# Refining a Minibinder Against a Bacillaceae N-Acetyltransferase Domain Protein

The target is an N-acetyltransferase domain-containing protein from Bacillaceae.

Target sequence: MLNIVPASNYDATTVETFFGDHWTSQTNRHELLTHGRFIEINGDRKGFYAIVPKEKGIGQLRTLYFTEQLQASLLLSLIDWIKDEAAENGYQQLMVFSHRLSTDTLFETWGFEKITGKPPISVDKPSEEGEWWMTSVTSSTNVDKTP

Starting binder, the first parent: SNILKEVFKIIEKIFDKYGISFDEEISEDGENYSFKDIYKALKKIPKSKDAQKAIDDILIAVKKLKKQHPEYKEELKYVIAMPVLLDFNQIFAQ

Predicted starting complex, target first:
């Protein structure tokens, strides 16, 4: 059974243990403890992501992390589910930083568009070369329409 | 489906380009290709610098194939996701 569980339900040590050596490379770790979510299958933590609130109704998708136990078919559903959750939580847009062609291709395929200029909000400069990507998460049936 | 056969042709061509050994046992059926067969083929790519270029070329070619065949959009989205899963235990959004 797949469950999405807030990281704030666990002690910080549980989150740190899940990431292992990756934990020390994360910036703004309190954001991960506060806004992080575990992807759990049969009670076992298999993945993680965070949607961090930013200015102008933007959520930053951070620290997308999958273990080898997470099936590819779930990945396809998870990106769509993350977008739906963001819309349900009142975000207008999601932003994500991508530093690999594989994740560029993933985000592009799931409807993100590359930001070709300044991001619309202030963001920490990533240590690696890469691109910011953004998508609207408002329902398509609500585009240009009011009740 | 014939669309996964086209994906295998792309992989074969790129393996030749990068000198990656293409094992005939990848396709168990020989005529029907599955997502499992594609995943097995991608797992054979070494984790060297040159292997990363092969994955990139495969992704570029599969993206073109997806544009040409919108009727297979969902199948080809699955193929596009496979290289991300091969980098498991990595953080790929910041």
């Amino acid at each position: 059974m797949l469950n999405i569980v807030p990281a704030s339900n666990y002690d910080a040590t549980t989150v740190e243990t899940f990431f292992g050596d990756h934990w020390t490379s994360q910036t703004n770790r309190h954001e991960l403890l506060t806004h992080g979510r575990f992807i759990e299958i049969n009670g076992d933590r298999k993945g993680f992501y965070a949607i961090v609130p930013k200015e102008k109704g933007i959520g930053q998708l951070r620290t997308l992390y999958f273990t080898e136990q997470l099936q590819a078919s779930l990945l396809l559903s998870l990106i769509d589910w993350i977008k739906d959750e963001a819309a349900e939580n009142g975000y207008q847009q999601l932003m994500v930083f991508s530093h690999r062609l594989s994740t560029d291709t993933l985000f592009e395929t799931w409807g993100f568009e590359k930001i070709t200029g300044k991001p619309p909000i202030s963001v920490d400069k990533p240590s690696e070369e890469g691109e910011w990507w953004m998508t609207s998460v408002t329902s398509s049936t609500n585009v240009d329409k009011t009740p | 489906s014939n669309i996964l056969k086209e994906v295998f042709k792309i992989i074969e061509k790129i393996f030749d380009k990068y000198g990656i050994s293409f094992d005939e046992e990848i396709s168990e059926d020989g005529e029907n290709y599955s997502f499992k067969d594609i995943y097995k083929a991608l797992k054979k790519i070494p984790k060297s610098k040159d292997a990363q270029k092969a994955i990139d070329d495969i992704l570029i070619a599969v993206k073109k194939l997806k544009k040409q065949h919108p009727e297979y959009k969902e199948e080809l989205k699955y193929v596009i996701a496979m290289p991300v899963l091969l980098d498991f235990n990595q953080i790929f959004a910041q």

Every structure and every binding effect described here is computed; none has been measured in the laboratory.

## Helix 4 against the target's helices

In silico, Y78F should not alter affinity for the target, and the parent is retained. Y78 lies on the binder's helix 4, where it packs against the target's A72, S73 and L76. The phenylalanine keeps S73 and L76 but loses A72. The edit removes only a hydroxyl, so that group probably contributes little here; the aromatic ring remains.

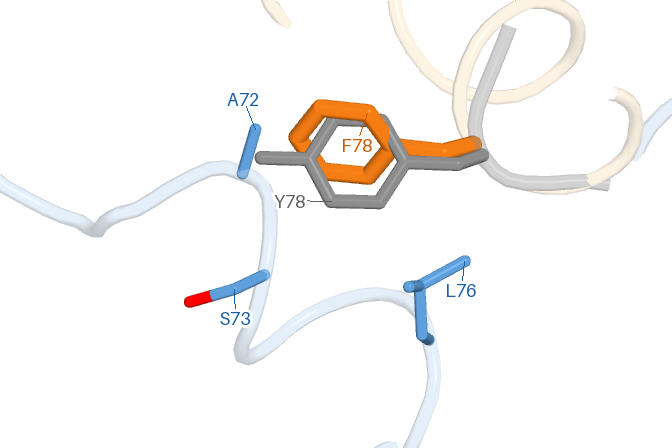
Close-up of Y78F, with the old side chain in gray, the new one in orange and the target's A72, S73 and L76 in blue. Here and below, any dashes link polar atoms that lie close in one sampled model; the text counts only contacts that most of the models share.

In simulations of the complex, the K77I + F88R design is predicted to bind less favorably than the parent, which stays in place. Both residues are on helix 4: K77 packs on the target's T109, and F88 on its T67 and E68. Neither replacement can be placed reliably in the model, so the new contacts cannot be read. One plausible reason is that arginine gives up the aromatic surface of F88, but the two edits are not separated.

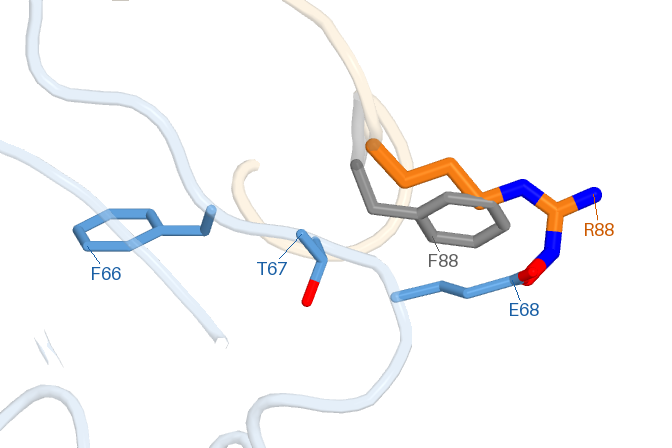
Close-up of F88R, with the target's F66, T67 and E68.

## Helix 3 alongside helix 4 and the loop

When L59V + Y78R is applied, contact with the target is predicted to weaken, and the parent does not change. L59, on the binder's helix 3, packs on the target's S102, while Y78 covers A72, S73 and L76. The model gives no dependable placement for V59 or R78. A charged chain probably suits the largely nonpolar patch under position 78 less well than a ring does, though the shortened side chain at 59 may share the blame.

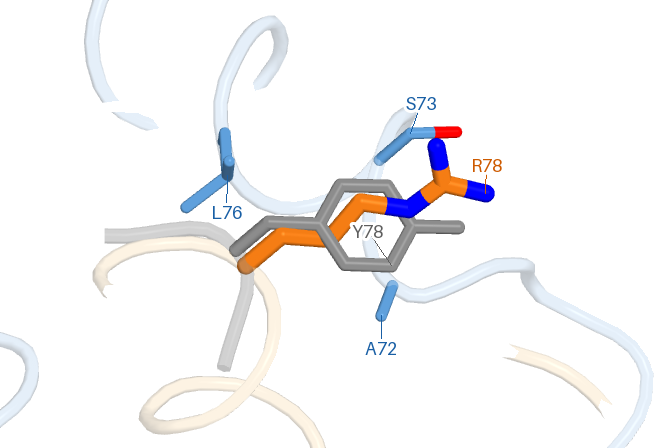
Close-up of Y78R, with the target's A72, S73 and L76.

Here is what L59N + I91W is predicted to do to this binder: it lowers affinity by a large margin, and the parent is kept. L59 again starts on the target's S102. I91, in the binder's C-terminal loop, nestles among the target's F19, H22, Q26, T63 and Y65. Neither new side chain has a trustworthy position. Tryptophan is much bulkier than isoleucine and may not fit that site, but asparagine also replaces a nonpolar residue with a polar one, and the two effects cannot be told apart.

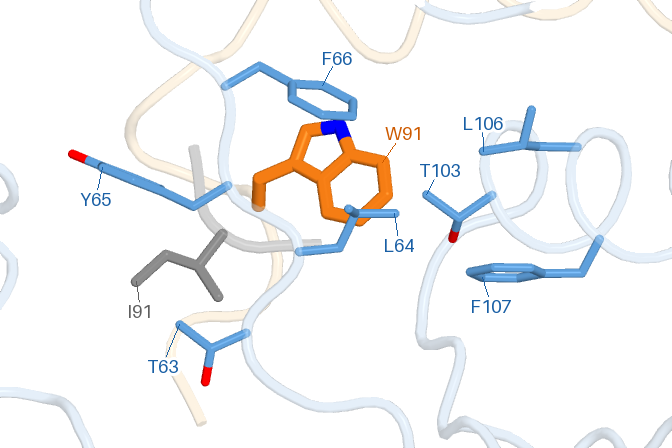
Close-up of I91W, with the target's T63, L64, Y65, F66, T103, L106 and F107.

In silico, L59A + L85F should leave affinity for the target about where it was, so the parent carries on. A59 still meets the target's S102 and adds T105. On helix 4, L85 packs on the target's Q71, A72 and L75; F85 keeps L75 and exchanges the other two for F66 and L106. Elsewhere, Q52 gains R100, D56 hydrogen-bonds to the backbone of S102 and A81 reaches W110, while V84 loses L75. Both new side chains are still nonpolar, which may be why the exchange comes out even. The result belongs to the pair.

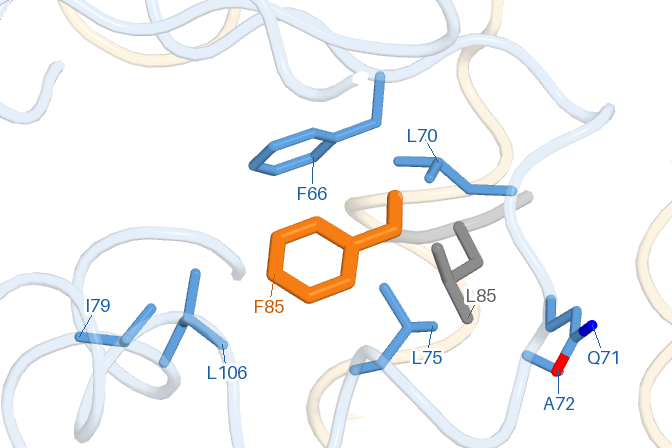
Close-up of L85F, with the target's F66, L70, Q71, A72, L75, I79 and L106.

## The C-terminal loop

In simulations of the complex, the F92L design is predicted to bind about as favorably as the parent, which is not replaced. F92 sits in the binder's C-terminal loop, paired backbone to backbone with the target's L64 and packed on L64, F66 and T103. L92 reproduces every one of these contacts. Leucine, though not aromatic, seems to offer enough nonpolar surface to stand in for the ring.

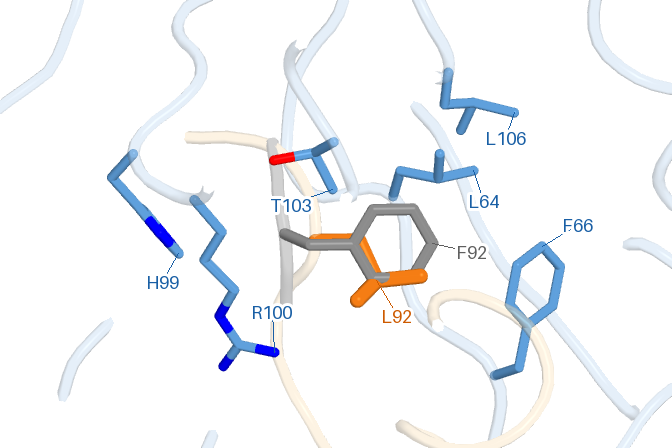
Close-up of F92L, with the target's L64, F66, H99, R100, T103 and L106.

When A93M is applied, contact with the target is predicted to hold at about the same strength, and the parent stands. A93, the next loop residue, makes a backbone-backbone hydrogen bond with the target's T63. M93 loses that bond but packs on L61, L64, V96 and F107, while the neighboring F92 lets go of L64. The added nonpolar contact probably just offsets what is lost.

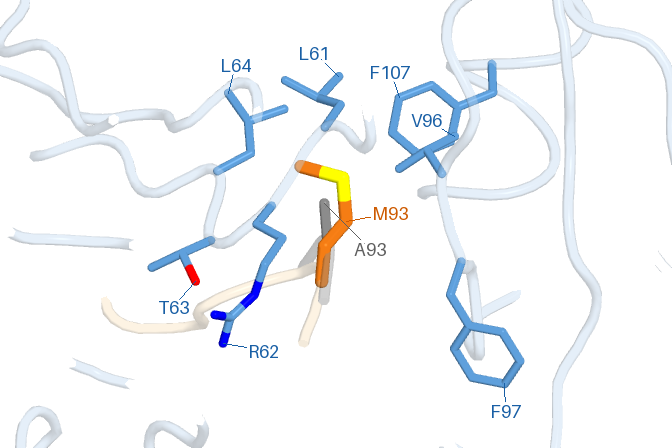
Close-up of A93M, with the target's L61, R62, T63, L64, V96, F97 and F107.

## The end of helix 4 and the face of helix 3

Here is what F88L is predicted to do to this binder: it raises affinity, and the edited design becomes the parent. F88, near the end of helix 4, rests on the target's T67 and E68; L88 packs on F66 instead. Nearby, Q52 gains a hydrogen bond to R100 and D87 one to S102, although N89 loses its backbone bond to H22 and I91 leaves F19 and H22. A likely reason is that leucine's nonpolar chain is better matched to F66 than the phenylalanine was to T67 and the charged E68.

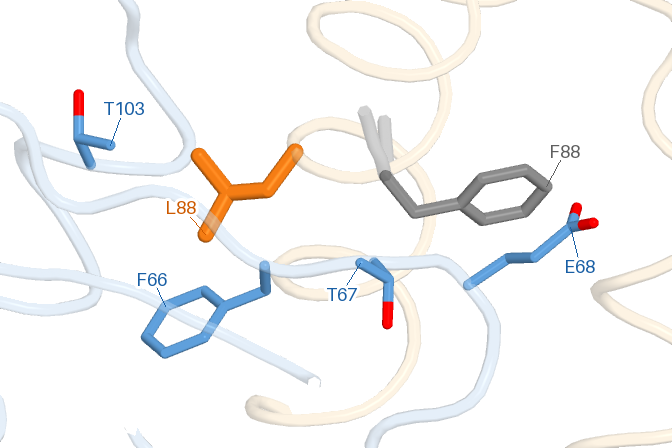
Close-up of F88L, with the target's F66, T67, E68 and T103.

In silico, D56K should lower affinity for the target, so the F88L design remains the parent. D56 is on helix 3 and packs on the target's L101, as does K56. The losses are around it: Q52 no longer hydrogen-bonds to R100, L59 leaves S102 and I60 leaves L101. V84 and L88 pick up contacts with F66, T67 and E68. Reversing the charge probably places a positive group unfavorably near the target's R100.

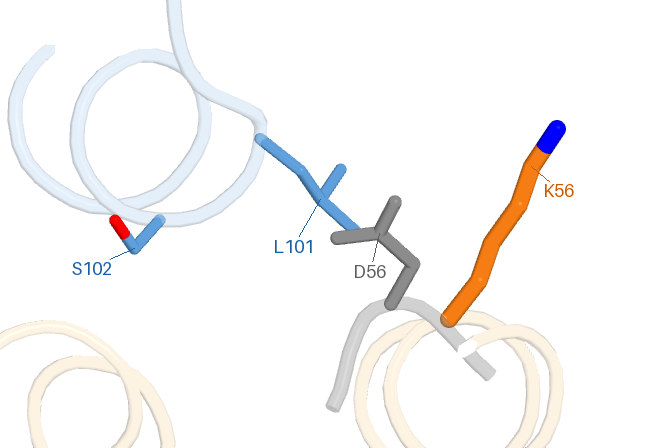
Close-up of D56K, with the target's L101 and S102.

## Where helix 4 meets the loop

In simulations of the complex, the F92P design is predicted to bind far more favorably than the parent and takes its place. In the parent's current pose, F92 packs on the target's Y65 and its backbone hydrogen-bonds to H22. P92 packs on F19, H22 and Y65, with a backbone hydrogen bond to R100. L88 also gains a backbone-backbone bond with F66, and N89 bonds to the backbone of T67; Q52 loses R100. Proline is rigid, which may hold the loop in a shape that favors these contacts.

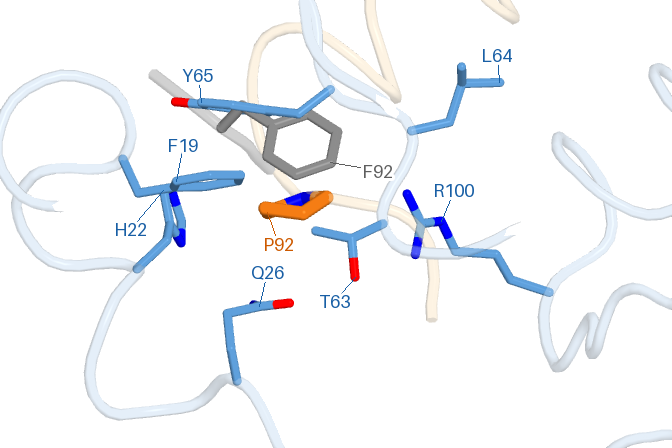
Close-up of F92P, the old binder laid onto the new pose, with the target's F19, H22, Q26, T63, L64, Y65 and R100.

When L88R is applied, contact with the target is predicted to weaken severely, and the parent is unchanged. L88 packs on the target's F66 and pairs with its backbone. R88 loses both and makes only slight contact with H22, Y65 and E68, while the whole binder shifts. Y78, I80 and L85 each gain a contact, but A81, V84 and D87 each lose one. A charged side chain is probably a poor substitute for leucine beside F66, even with the acidic E68 close by.

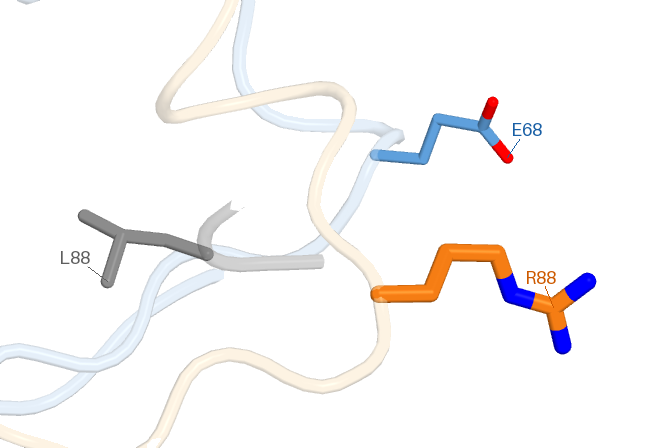
Close-up of L88R, the old binder laid onto the new pose, with the target's E68.

Here is what P92I is predicted to do to this binder: it lowers affinity greatly, and proline stays in the parent. I92 still packs on the target's F19, H22 and Y65, but the backbone hydrogen bond to R100 is gone. So are the bonds from L88 to F66 and from N89 to the backbone of T67. Q52 regains R100, and D87 loses it. Since the side-chain contacts at 92 survive, the likelier loss is proline's rigidity.

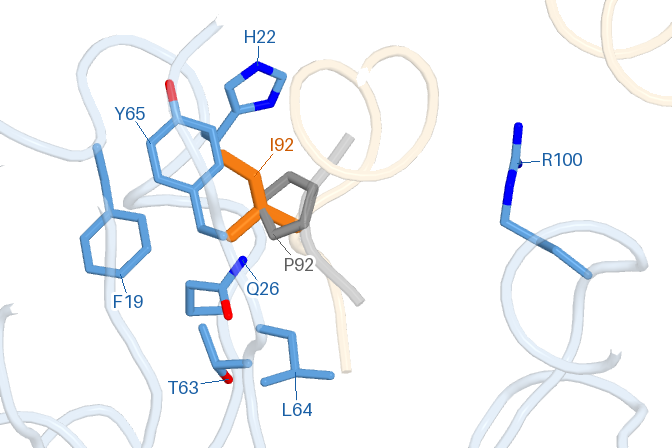
Close-up of P92I, with the target's F19, H22, Q26, T63, L64, Y65 and R100.

## The middle of helix 4, helix 3 and the loop

In silico, K77Q + A81L should raise affinity for the target, and both edits pass into the parent. On helix 4, K77 packs on the target's T109 and W110; Q77 hydrogen-bonds to T109. A81 touches only L76, whereas L81 covers L75 and L76. K63 also gains a hydrogen bond to T105, while the salt bridge from K47 to E68 disappears. The larger nonpolar side chain at 81 may help by covering more of the leucine surface, but the gain cannot be assigned to either edit alone.

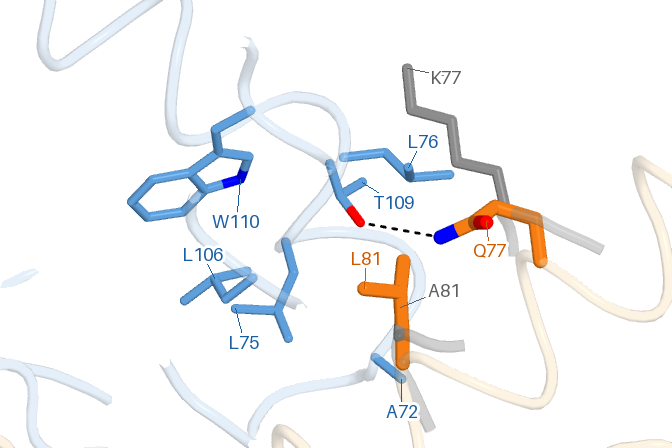
Close-up of K77Q and A81L, with the target's A72, L75, L76, L106, T109 and W110.

In simulations of the complex, the L59F + L85R design is predicted to bind far less favorably than the parent, which is kept. L59 packs on the target's L101 and S102, and L85 on F66, L70, Q71, A72 and L75. Neither replacement settles into a position the model supports. Arginine would put a charge amid mostly nonpolar neighbors, a probable penalty, though the bulkier F59 could contribute too.

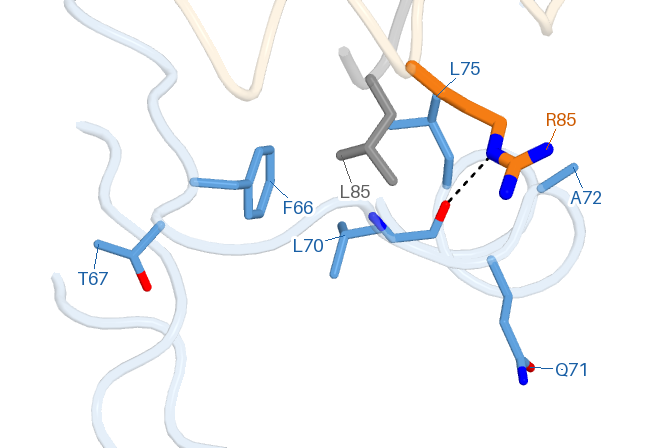
Close-up of L85R, with the target's F66, T67, L70, Q71, A72 and L75.

When A93D is applied, contact with the target is predicted to weaken, so alanine stays. D93 keeps the backbone pairing with the target's L64, adds T63, and packs on L64 and T103. Yet L85 loses Q71, L88 its backbone bond with F66, and P92 its backbone bond to R100. A negative charge is probably unwelcome beside L64.

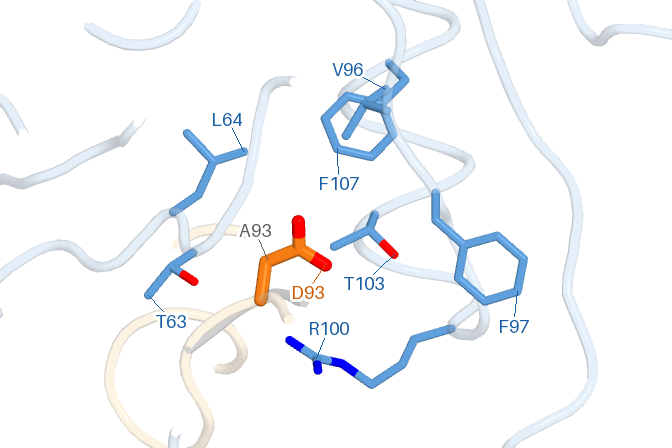
Close-up of A93D, with the target's T63, L64, V96, F97, R100, T103 and F107.

The overall best design is therefore the one carrying K77Q, A81L, F88L and F92P, with predicted affinity far above that of the starting binder.

Final binder: SNILKEVFKIIEKIFDKYGISFDEEISEDGENYSFKDIYKALKKIPKSKDAQKAIDDILIAVKKLKKQHPEYKEELQYVILMPVLLDLNQIPAQ

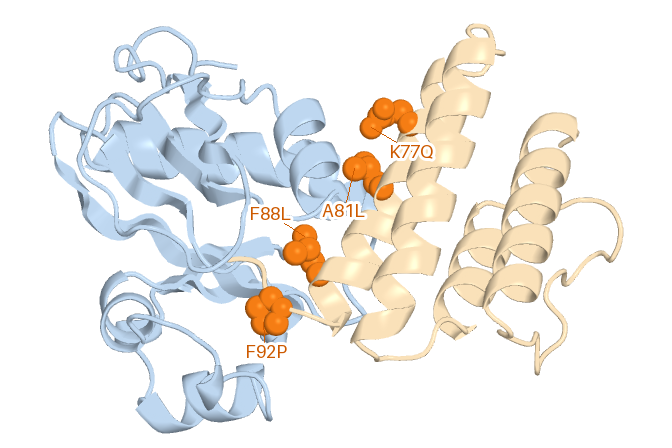
The whole final complex, with the target in pale blue, the binder in pale orange and the side chains that differ from the start as orange spheres.

## What this target wants from a binder

The predictions favor a binder whose helix 4 lays nonpolar side chains over the target's F66, L75 and L76. Position 88 is the clearest case: leucine is preferred to phenylalanine, and arginine fares badly both times it appears, once alone. Position 85 seems to want a nonpolar residue and position 81 a leucine, but both rest on paired edits. Position 78 accepts either aromatic ring; arginine there is suspect, again only from a pair.

In the loop, position 92 favors proline over phenylalanine and isoleucine, in keeping with a need for rigidity; leucine merely matched phenylalanine in the starting binder. Position 93 tolerates alanine or methionine but not aspartate. Isoleucine at 91 is best kept, though tryptophan has been tried only alongside another edit.

On helix 3, aspartate at 56 is preferred to lysine, and leucine at 59 is a sensible default, though no edit there was tested alone. The salt bridge from D87 to the target's R100 looks worth preserving, although no edit tests it directly. What to avoid, on these predictions, is charge placed against the nonpolar surface and the loss of proline at position 92.